# Side-chain edits in a minibinder against 4-hydroxy-4-methyl-2-oxoglutarate aldolase

The target was a bacterial 4-hydroxy-4-methyl-2-oxoglutarate aldolase.

Target sequence: MNAANPSSAEPSTNTCDLGDKYKNDTTGAFRALPPVFRNYGARMRFAGPVSTVRCLDDNSMVKAALEEPGAGRVLVIDGGGSLRRALVGGNIAAGAARNGWAGVVVDGCVRDSAELAAADVGIRALGLMPLPTDRKNQGLRDVAVQIQGVTVRPGEWLVADEDGIVVMPAPV

Starting binder: MKAAKAYLRFLINASDNELADFSDYQLKALSKLYEKEYDPKERKKFLKVFKKALKVVKEKAKKGDEDAKKKEKLLEKYIKKYEK

The two are predicted to dock like this:
């Protein structure tokens, strides 16, 4: 947010460089997610504007969102941290890659790890769970969510790499 | 393709609900991106986003939403500043 170089520098895609840039931020606008997310997708490094889903053990809205053109977006899925069911499996991940999503960050579980690893999209989640959801067409899209105690809003900018996941109000 | 260009593409296509729910920090960050943008065509796109957000926020403010009233004032300030 506070630009050190106003002349048009491209924002860093390195989470540690961003951490250095914003180390003295007292506003809370720059946030790192807790280090509890594991990488499951083929794309280790990704960045993009955030769209959100909030759901509990029902991935209907996740599927609907990822079937849309991604246009380089990252879908942040607030599954409440539930470990009971997988919100993203191999078919959904392959679709997200085909549809041009940059990444998916899941506060919950995923499944079909071999298929996830082959999908050219970022995939972060708490762990693996072979049980699927029972789709009842529930959940909310495009609302502010809570990911491991961190508020993430639609239209924020997310950057992920080997060292973590950070969120900021815009790509600055 | 630059991150700011991809971000503006997202903003142009954002839903009314997404725009209405932007935090004060997001609105301030958008203002800073506008001020750093030197291309008049891109500046016009940012200005369109501000105006679209204001339209949505005004309707919520009329219904008594206090957060929307604060955002309305902020957006009006930015639009007035940038339309000179």
């Amino acid at each position: 947010m506070n630009a050190a170089n106003p002349s048009s520098a491209e924002p860093s895609t390195n989470t540690c460089d961003l951490g250095d840039k914003y180390k003295n931020d007292t506003t809370g606008a720059f946030r790192a997610l807790p280090p509890v997310f594991r990488n499951y997708g083929a794309r280790m490094r990704f960045a993009g504007p955030v769209s959100t889903v909030r759901c509990l053990d029902d991935n209907s809205m996740v599927k609907a969102a990822l079937e849309e053109p991604g246009a380089g977006r990252v879908l942040v899925i607030d599954g409440g941290g539930s470990l009971r069911r997988a919100l993203v499996g191999g078919n959904i991940a392959a679709g997200a890659a085909r549809n041009g999503w940059a990444g998916v960050v899941v506060d919950g579980c995923v499944r079909d790890s071999a298929e996830l690893a082959a999908a050219d999209v970022g995939i972060r989640a708490l762990g693996l769970m072979p049980l699927p959801t029972d789709r009842k067409n529930q959940g909310l899209r495009d609302v502010a969510v809570q990911i491991q105690g961190v508020t993430v809003r639609p239209g924020e900018w997310l950057v992920a790499d080997e060292d973590g996941i950070v969120v900021m109000p815009a790509p600055v | 393709m630059k991150a700011a260009k991809a971000y503006l593409r997202f903003l142009i296509n954002a839903s009314d609900n997404e725009l209405a729910d932007f935090s004060d920090y997001q609105l301030k960050a958008l203002s800073k991106l506008y001020e750093k943008e030197y291309d008049p065509k891109e500046r016009k796109k940012f200005l369109k986003v501000f105006k679209k957000a204001l339209k949505v926020v005004k309707e919520k403010a009329k219904k008594g939403d206090e957060d929307a009233k604060k955002k309305e004032k902020l957006l009006e300030k930015y639009i007035k500043k940038y339309e000179k």

All structures and effects on binding were computational predictions, not measurements.

## 1. Ser15Leu

Ser15, in the loop after the binder's first helix, only grazed the target's Asp142. Leucine was predicted to be severely damaging. No reliable bound arrangement emerged, perhaps because a larger, nonpolar side chain sat poorly beside a carboxylate.

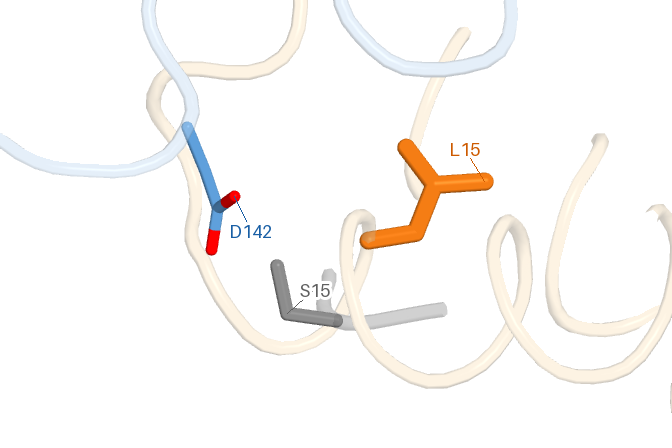
Ser15Leu beside target Asp142, with the old side chain gray, the new one orange and target residues blue. These views use one predicted model apiece and draw its polar contacts as dashes; the text goes by what most predictions agree on, which may be fewer bonds.

## 2. Lys28Tyr

Lys28, on the binder's third helix, had no persistent contact with the target. With tyrosine there, predicted binding was weaker. The new ring found no lasting partner either, so the contacts left the loss unexplained.

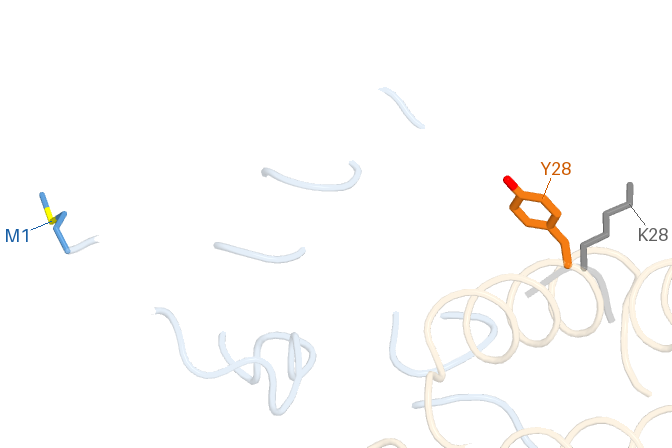
Lys28Tyr, shown with target Met1.

## 3. Glu18Ser

Glu18, on the binder's second helix, rested against the target's Pro154 and Asp142, placing two negative charges close together. The modelled interaction got much weaker with serine, which only brushed both residues. Lost packing, or serine's low helix propensity, may have outweighed any relief from repulsion.

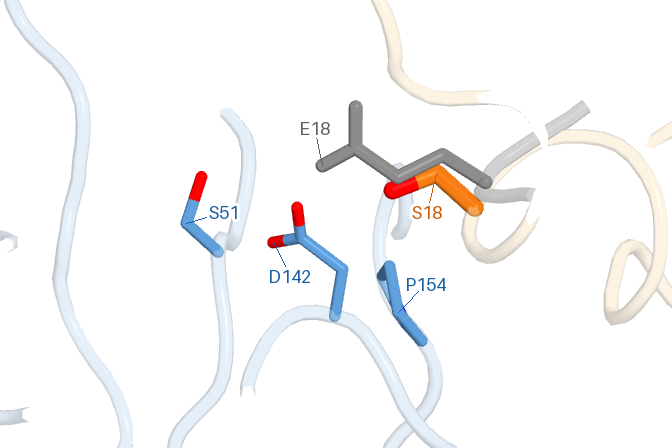
Glu18Ser with target Ser51, Asp142 and Pro154.

## 4. Asp21Gln

Asp21, also on the second helix, hydrogen-bonded through its backbone to the target's Arg153. Glutamine was predicted to strengthen binding, and this mutant became the running best.

Gln21 kept that bond, lay against target Val143 and Pro154, and added a hydrogen bond to the backbone of Ala144. Binder Asn17 also gained one to the backbone of target Asp142. The longer, neutral amide probably reached a loop that aspartate could not.

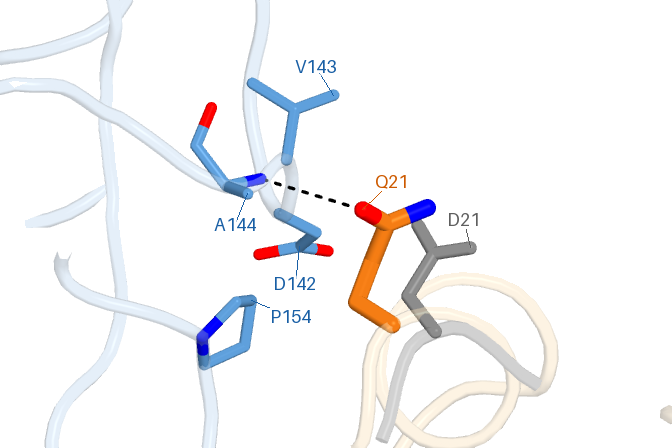
Asp21Gln with target Asp142, Val143, Ala144 and Pro154.

## 5. Met1Glu/Tyr7Glu/Glu18Ser

Binder Met1 touched target Ala9, and Glu18 lay against Asp142 and Pro154. Tyr7, on the first helix, contacted target Pro49, Gly155, Trp157, Ala170 and Pro171 and hydrogen-bonded to the backbones of Gly155 and Pro169.

Predicted binding was far weaker, with no dependable placement of the binder. A charge in Tyr7's largely nonpolar site was a plausible cause, but Glu18Ser had already been costly alone.

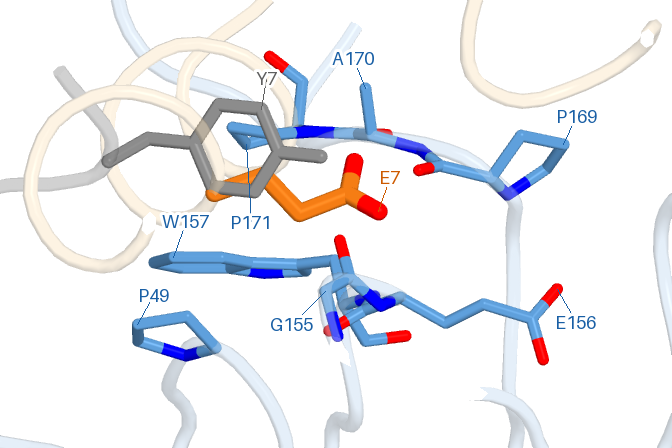
Tyr7Glu laid onto the earlier design's pose, near target Pro49, Gly155, Trp157 and Pro171.

## 6. Phe10Leu

Phe10, on the binder's first helix, lay against the target's Pro49, Arg73 and Gly155. Leucine was predicted to weaken binding sharply. It retained Pro49 and Arg73, but both it and binder Phe22 lost Gly155. An aromatic ring was apparently needed to cover the flat surface at this glycine.

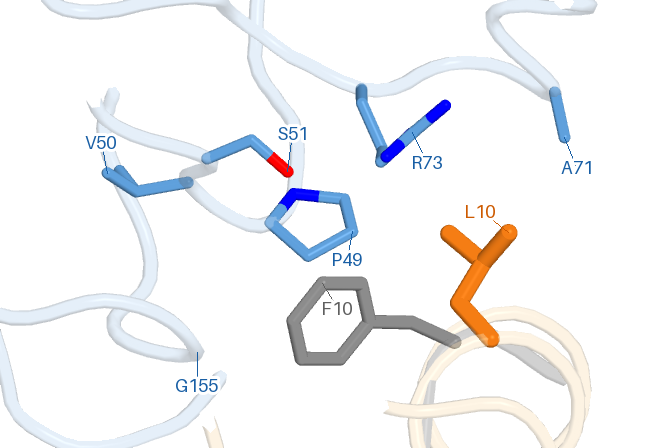
Phe10Leu with target Pro49, Arg73 and Gly155.

## 7. Met1Gln/Asn17Val/Gln26Ala

Binder Met1 touched target Ala9, and Asn17 hydrogen-bonded to the backbone of Asp142. Gln26, on the third helix, bonded to the backbone of target Pro154 and contacted Glu156 and Pro169.

The combination was predicted to be highly damaging and gave no trustworthy complex. Removing two amides that bound the target's backbone may have been responsible, although no edit was isolated.

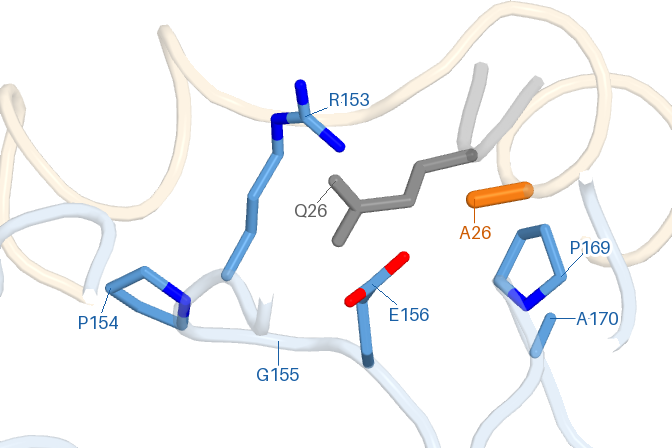
Gln26Ala with target Pro154, Glu156 and Pro169.

## 8. Ala3Tyr

Ala3, on the binder's first helix, touched target Pro11 and Trp157 and made a backbone hydrogen bond to Glu10. Tyrosine was predicted to be tolerated, without gain, and was not kept. It preserved these contacts and added packing against target Glu10, Thr13 and Ala47, while binder Leu33 lost target Val172. The site evidently had room, but filling it offered little.

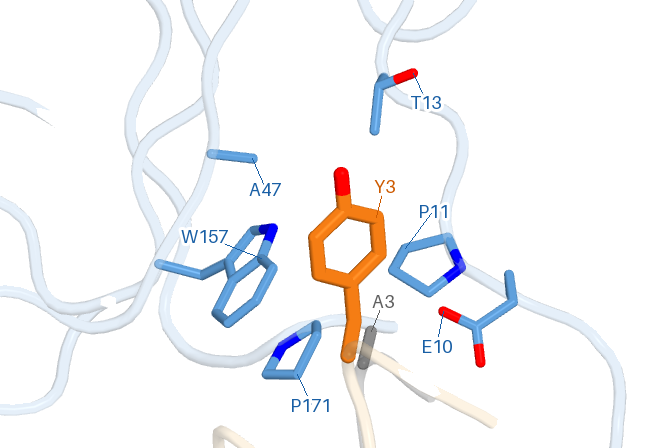
Ala3Tyr with target Glu10, Pro11, Thr13, Ala47 and Trp157.

## 9. Phe22Leu

From the loop between the binder's second and third helices, Phe22 contacted target Gly155. The modelled interaction became much weaker with leucine, which made no stable contact with the target.

Binder Gln21 lost its bond to Arg153, and Gln26 and Ala29 lost Glu156 and Pro169, respectively. Binder Ala6 gained target Trp157, and Gln26 a bond to the Gly155 backbone. The ring may therefore have positioned its neighbours as well as touching the target.

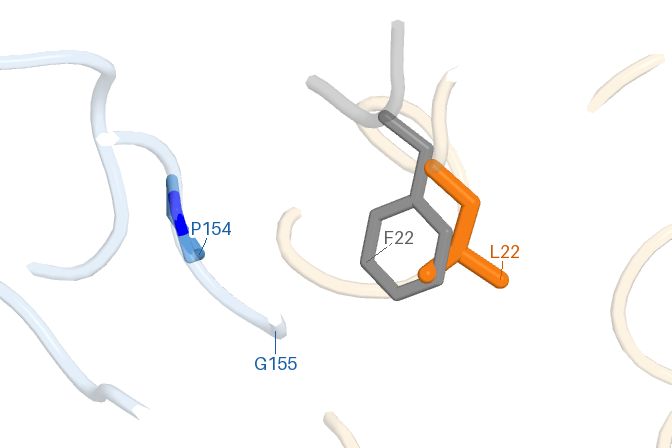
Phe22Leu with target Pro154 and Gly155.

## 10. Phe10Tyr/Phe22Tyr/Ser23Pro

Binder Phe10 and Phe22 both met target Gly155, Phe10 also touched Pro49 and Arg73, and Ser23 rested on Arg153. Predicted binding was much weaker, and the binder had no well-defined position. Proline might have distorted the loop, or an added hydroxyl might have crowded the interface; these effects could not be separated.

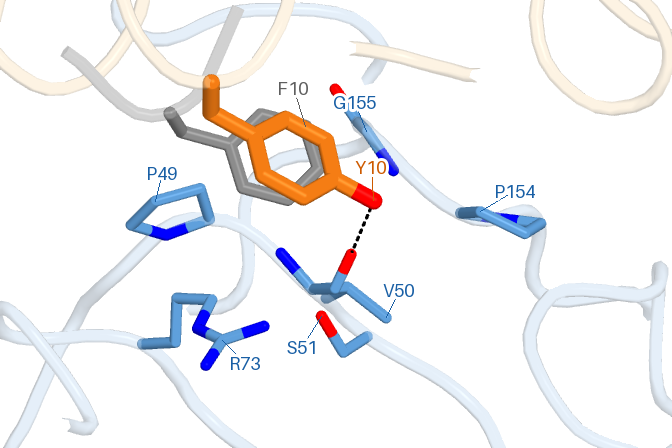
Phe10Tyr with target Pro49, Arg73, Pro154 and Gly155.

## 11. Glu18Arg

This edit reversed the charge of binder Glu18, which lay against target Asp142 and Pro154. It was predicted to be severely damaging. No credible complex formed, despite the possibility of a salt bridge to Asp142. Arginine may have been too bulky, or repelled by the target's nearby arginines.

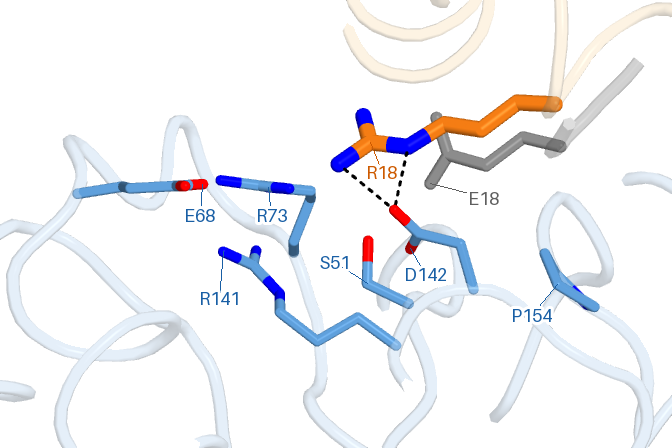
Glu18Arg with target Arg73, Arg141, Asp142 and Pro154.

## 12. Tyr7Asn/Ser23Tyr/Gln26Asn

Binder Tyr7 occupied the site around target Pro49 and Trp157, Ser23 touched Arg153, and Gln26 bonded to the Pro154 backbone. Together the edits were predicted to weaken binding greatly.

The binder docked differently. Asn7 met target Leu140 and bonded to the Arg141 backbone, Asn26 skimmed Val143, and Tyr23 had no lasting partner. Shortening two anchoring side chains probably undermined the original arrangement.

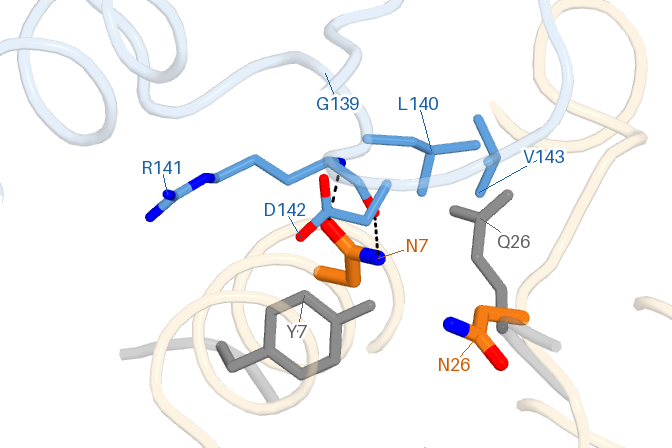
Tyr7Asn and Gln26Asn, with the old binder laid onto the new pose, near target Leu140, Arg141 and Val143.

## 13. Glu18Ala

Binder Glu18 still held its carboxylate near target Asp142 while touching Pro154. Alanine was predicted to be advantageous and was carried into the running best.

Ala18 kept both contacts without the like charge. Binder Ser15 gained a hydrogen bond to Asp142, and Asn17 one to the backbone of target Arg141. Given the results with serine and arginine, removing the negative charge seemed insufficient; the site apparently suited a small, nonpolar, helix-favoring residue.

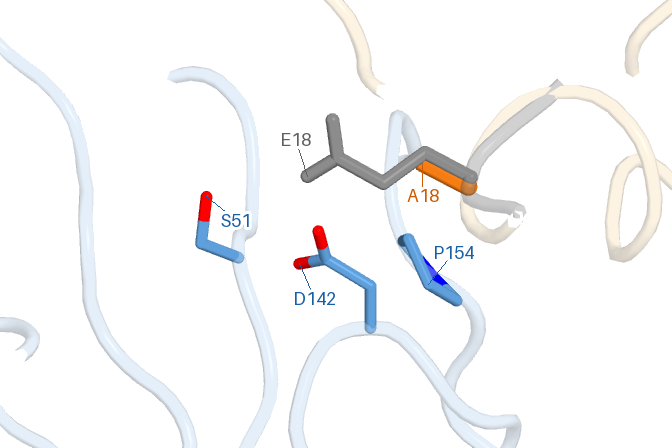
Glu18Ala with target Ser51, Asp142 and Pro154.

## 14. Tyr7Trp/Tyr25Ala/Gln26Val

Binder Tyr7 and Gln26 supplied hydrogen bonds to the target's backbone, while Tyr25, on the third helix, covered target Thr27, Ala29 and Pro169. The modelled interaction got weaker.

Trp7 retained the Gly155 bond but lost Pro49 and the Pro169 bond. Ala25 reached only Pro169, and Val26 kept its packing without bonding to Pro154. Contacts also shifted around binder Asn17, Gln21 and Phe22. Any of these changes could have contributed.

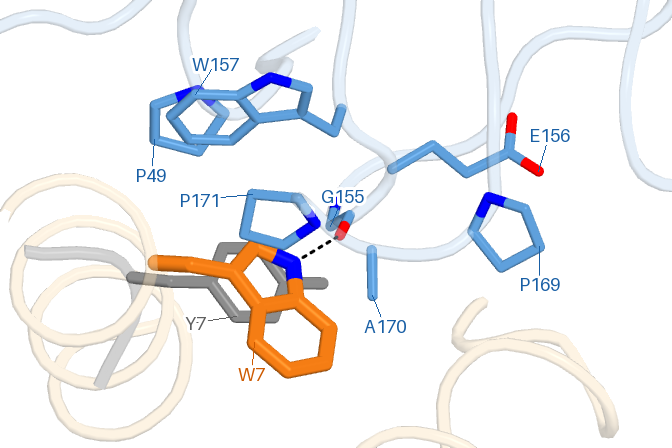
Tyr7Trp with target Pro49, Gly155, Trp157 and Pro169.

## 15. Ala29Phe

The binder's Ala29, on the third helix, sat against target Pro169. With phenylalanine, predicted binding was far weaker.

The ring reached target Pro6, Ala170, Pro171 and Val172, and binder Tyr25 and Gln26 gained hydrogen bonds. However, Tyr7 lost Pro49, Trp157 and its bond to Pro169. The added bulk seemed to buy peripheral contacts by dislodging a central residue.

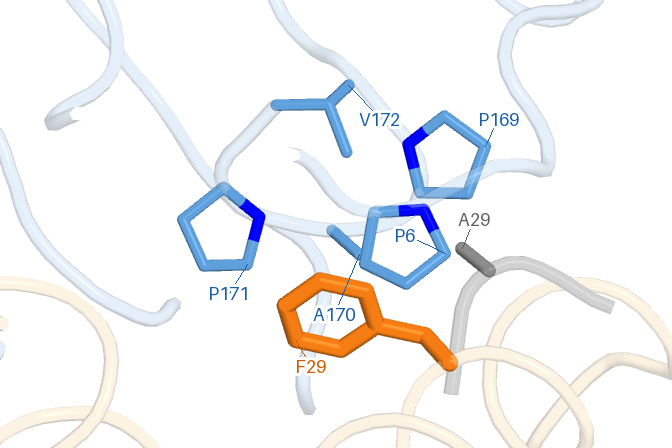
Ala29Phe with target Pro6 and Pro169 through Val172.

## 16. Ala4Lys/Ala6Ile/Phe10Tyr

On the binder's first helix, Ala4 and Ala6 lacked stable target contacts, whereas Phe10 lay against Pro49, Arg73 and Gly155. Predicted binding was stronger, and all three edits entered the running best.

Tyr10 kept the ring's contacts and added a hydrogen bond to the Gly155 backbone. Ile6 packed against target Pro49 and Gly72, while Lys4 grazed Glu10. Binder Tyr7 no longer packed against Gly155, and Asn17 lost both bonds to the target's backbone. The new bond and nonpolar packing plausibly outweighed these losses, though credit could not be divided. Tyr10 alone was thus unlikely to explain mutant 10.

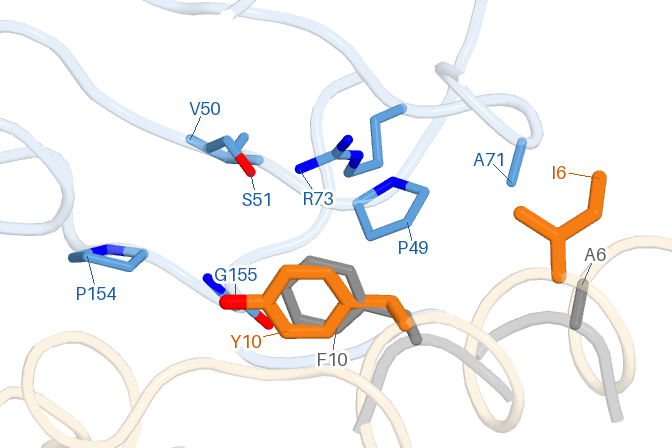
Phe10Tyr and Ala6Ile with target Pro49, Arg73 and Gly155.

## 17. Met1Ser

In the running best, binder Met1 had no consistent target contact. Serine left predicted binding essentially unchanged and was not retained. It only brushed target Ser8, Ala9 and Glu10, suggesting that this terminus contributed little.

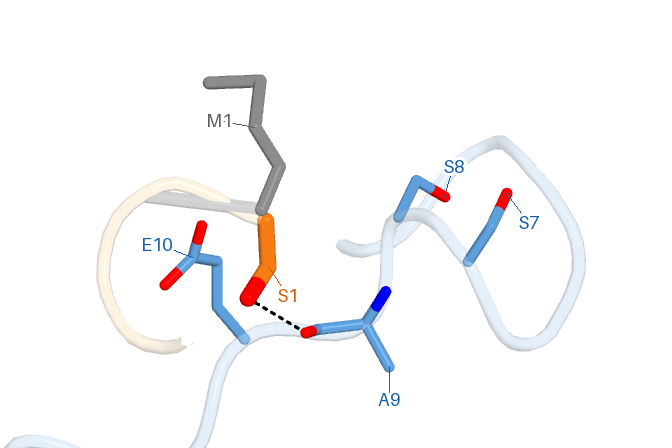
Met1Ser with target Ser7, Ser8, Ala9 and Glu10.

## 18. Tyr7Trp/Leu33Phe/Phe46Tyr

Binder Tyr7 packed against target Pro49, Trp157, Ala170 and Pro171 and bonded to the Gly155 and Pro169 backbones. Leu33, on the third helix, lightly touched target Ala170 through Val172; Phe46, on the fourth, had no lasting contact. The set was predicted to be tolerated but no better, and the running best stood.

Trp7 again lost Pro49 and the Pro169 bond, Phe33 settled against Pro171 and Val172, and Tyr46 remained unengaged. Binder Tyr10 gained Pro154 as Phe22 lost Gly155. Gains and losses may have cancelled.

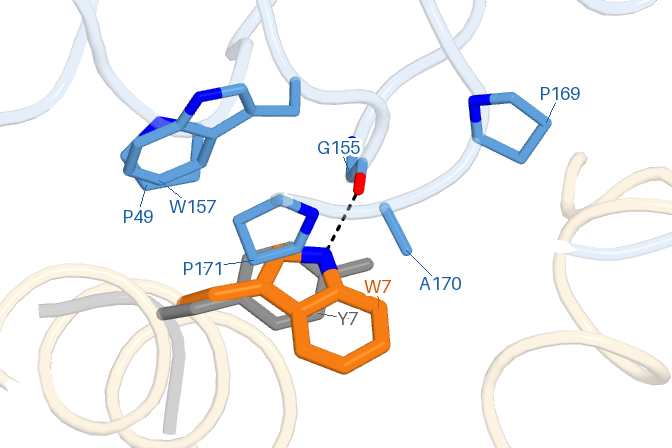
Tyr7Trp with target Pro49, Gly155, Trp157, Ala170 and Pro171.

## What the target wanted from a binder

The best design overall carried Ala4Lys/Ala6Ile/Phe10Tyr/Glu18Ala/Asp21Gln. Its predicted binding was far stronger than that of the starting binder, and its interface was modelled with confidence.

Final binder: MKAKKIYLRYLINASDNALAQFSDYQLKALSKLYEKEYDPKERKKFLKVFKKALKVVKEKAKKGDEDAKKKEKLLEKYIKKYEK

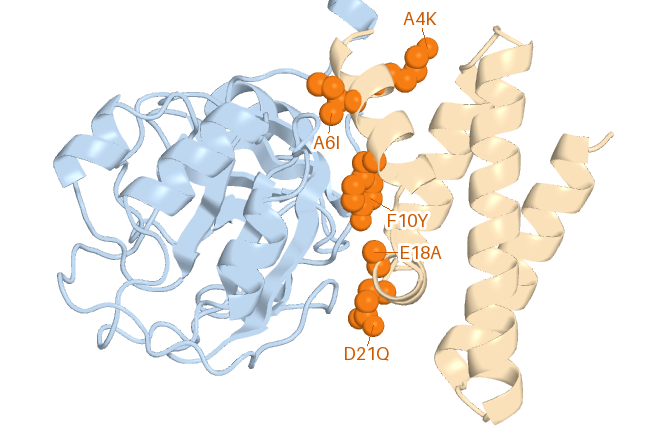
The final complex, with the target pale blue, the binder pale orange and side chains differing from the start as orange spheres.

The predictions favored aromatic rings at binder positions 7, 10 and 22, covering the target's strand surface around Pro49, Gly155 and Trp157. Tyrosine at 7 and 10 combined packing with hydrogen bonds to the target's backbone, and Ile6 extended the nonpolar cover. Tryptophan at 7 was tolerated in one combination.

Along the adjoining loops, they favored glutamine at binder position 21, reaching the backbone of target Ala144, and small residues beside Asp142: serine at 15 and alanine at 18. Binder Gln26, bonded to the Pro154 backbone, and Tyr25, against Pro169, also appeared worth preserving, although neither was changed alone.

The predictions argued against leucine at binder positions 10, 15 or 22, serine or either charge at 18, tyrosine at 28 and a bulky ring at 29. Small or charged replacements for Tyr7 also fared badly, though only in combinations. Extra peripheral contacts brought no predicted benefit when they displaced the aromatic core.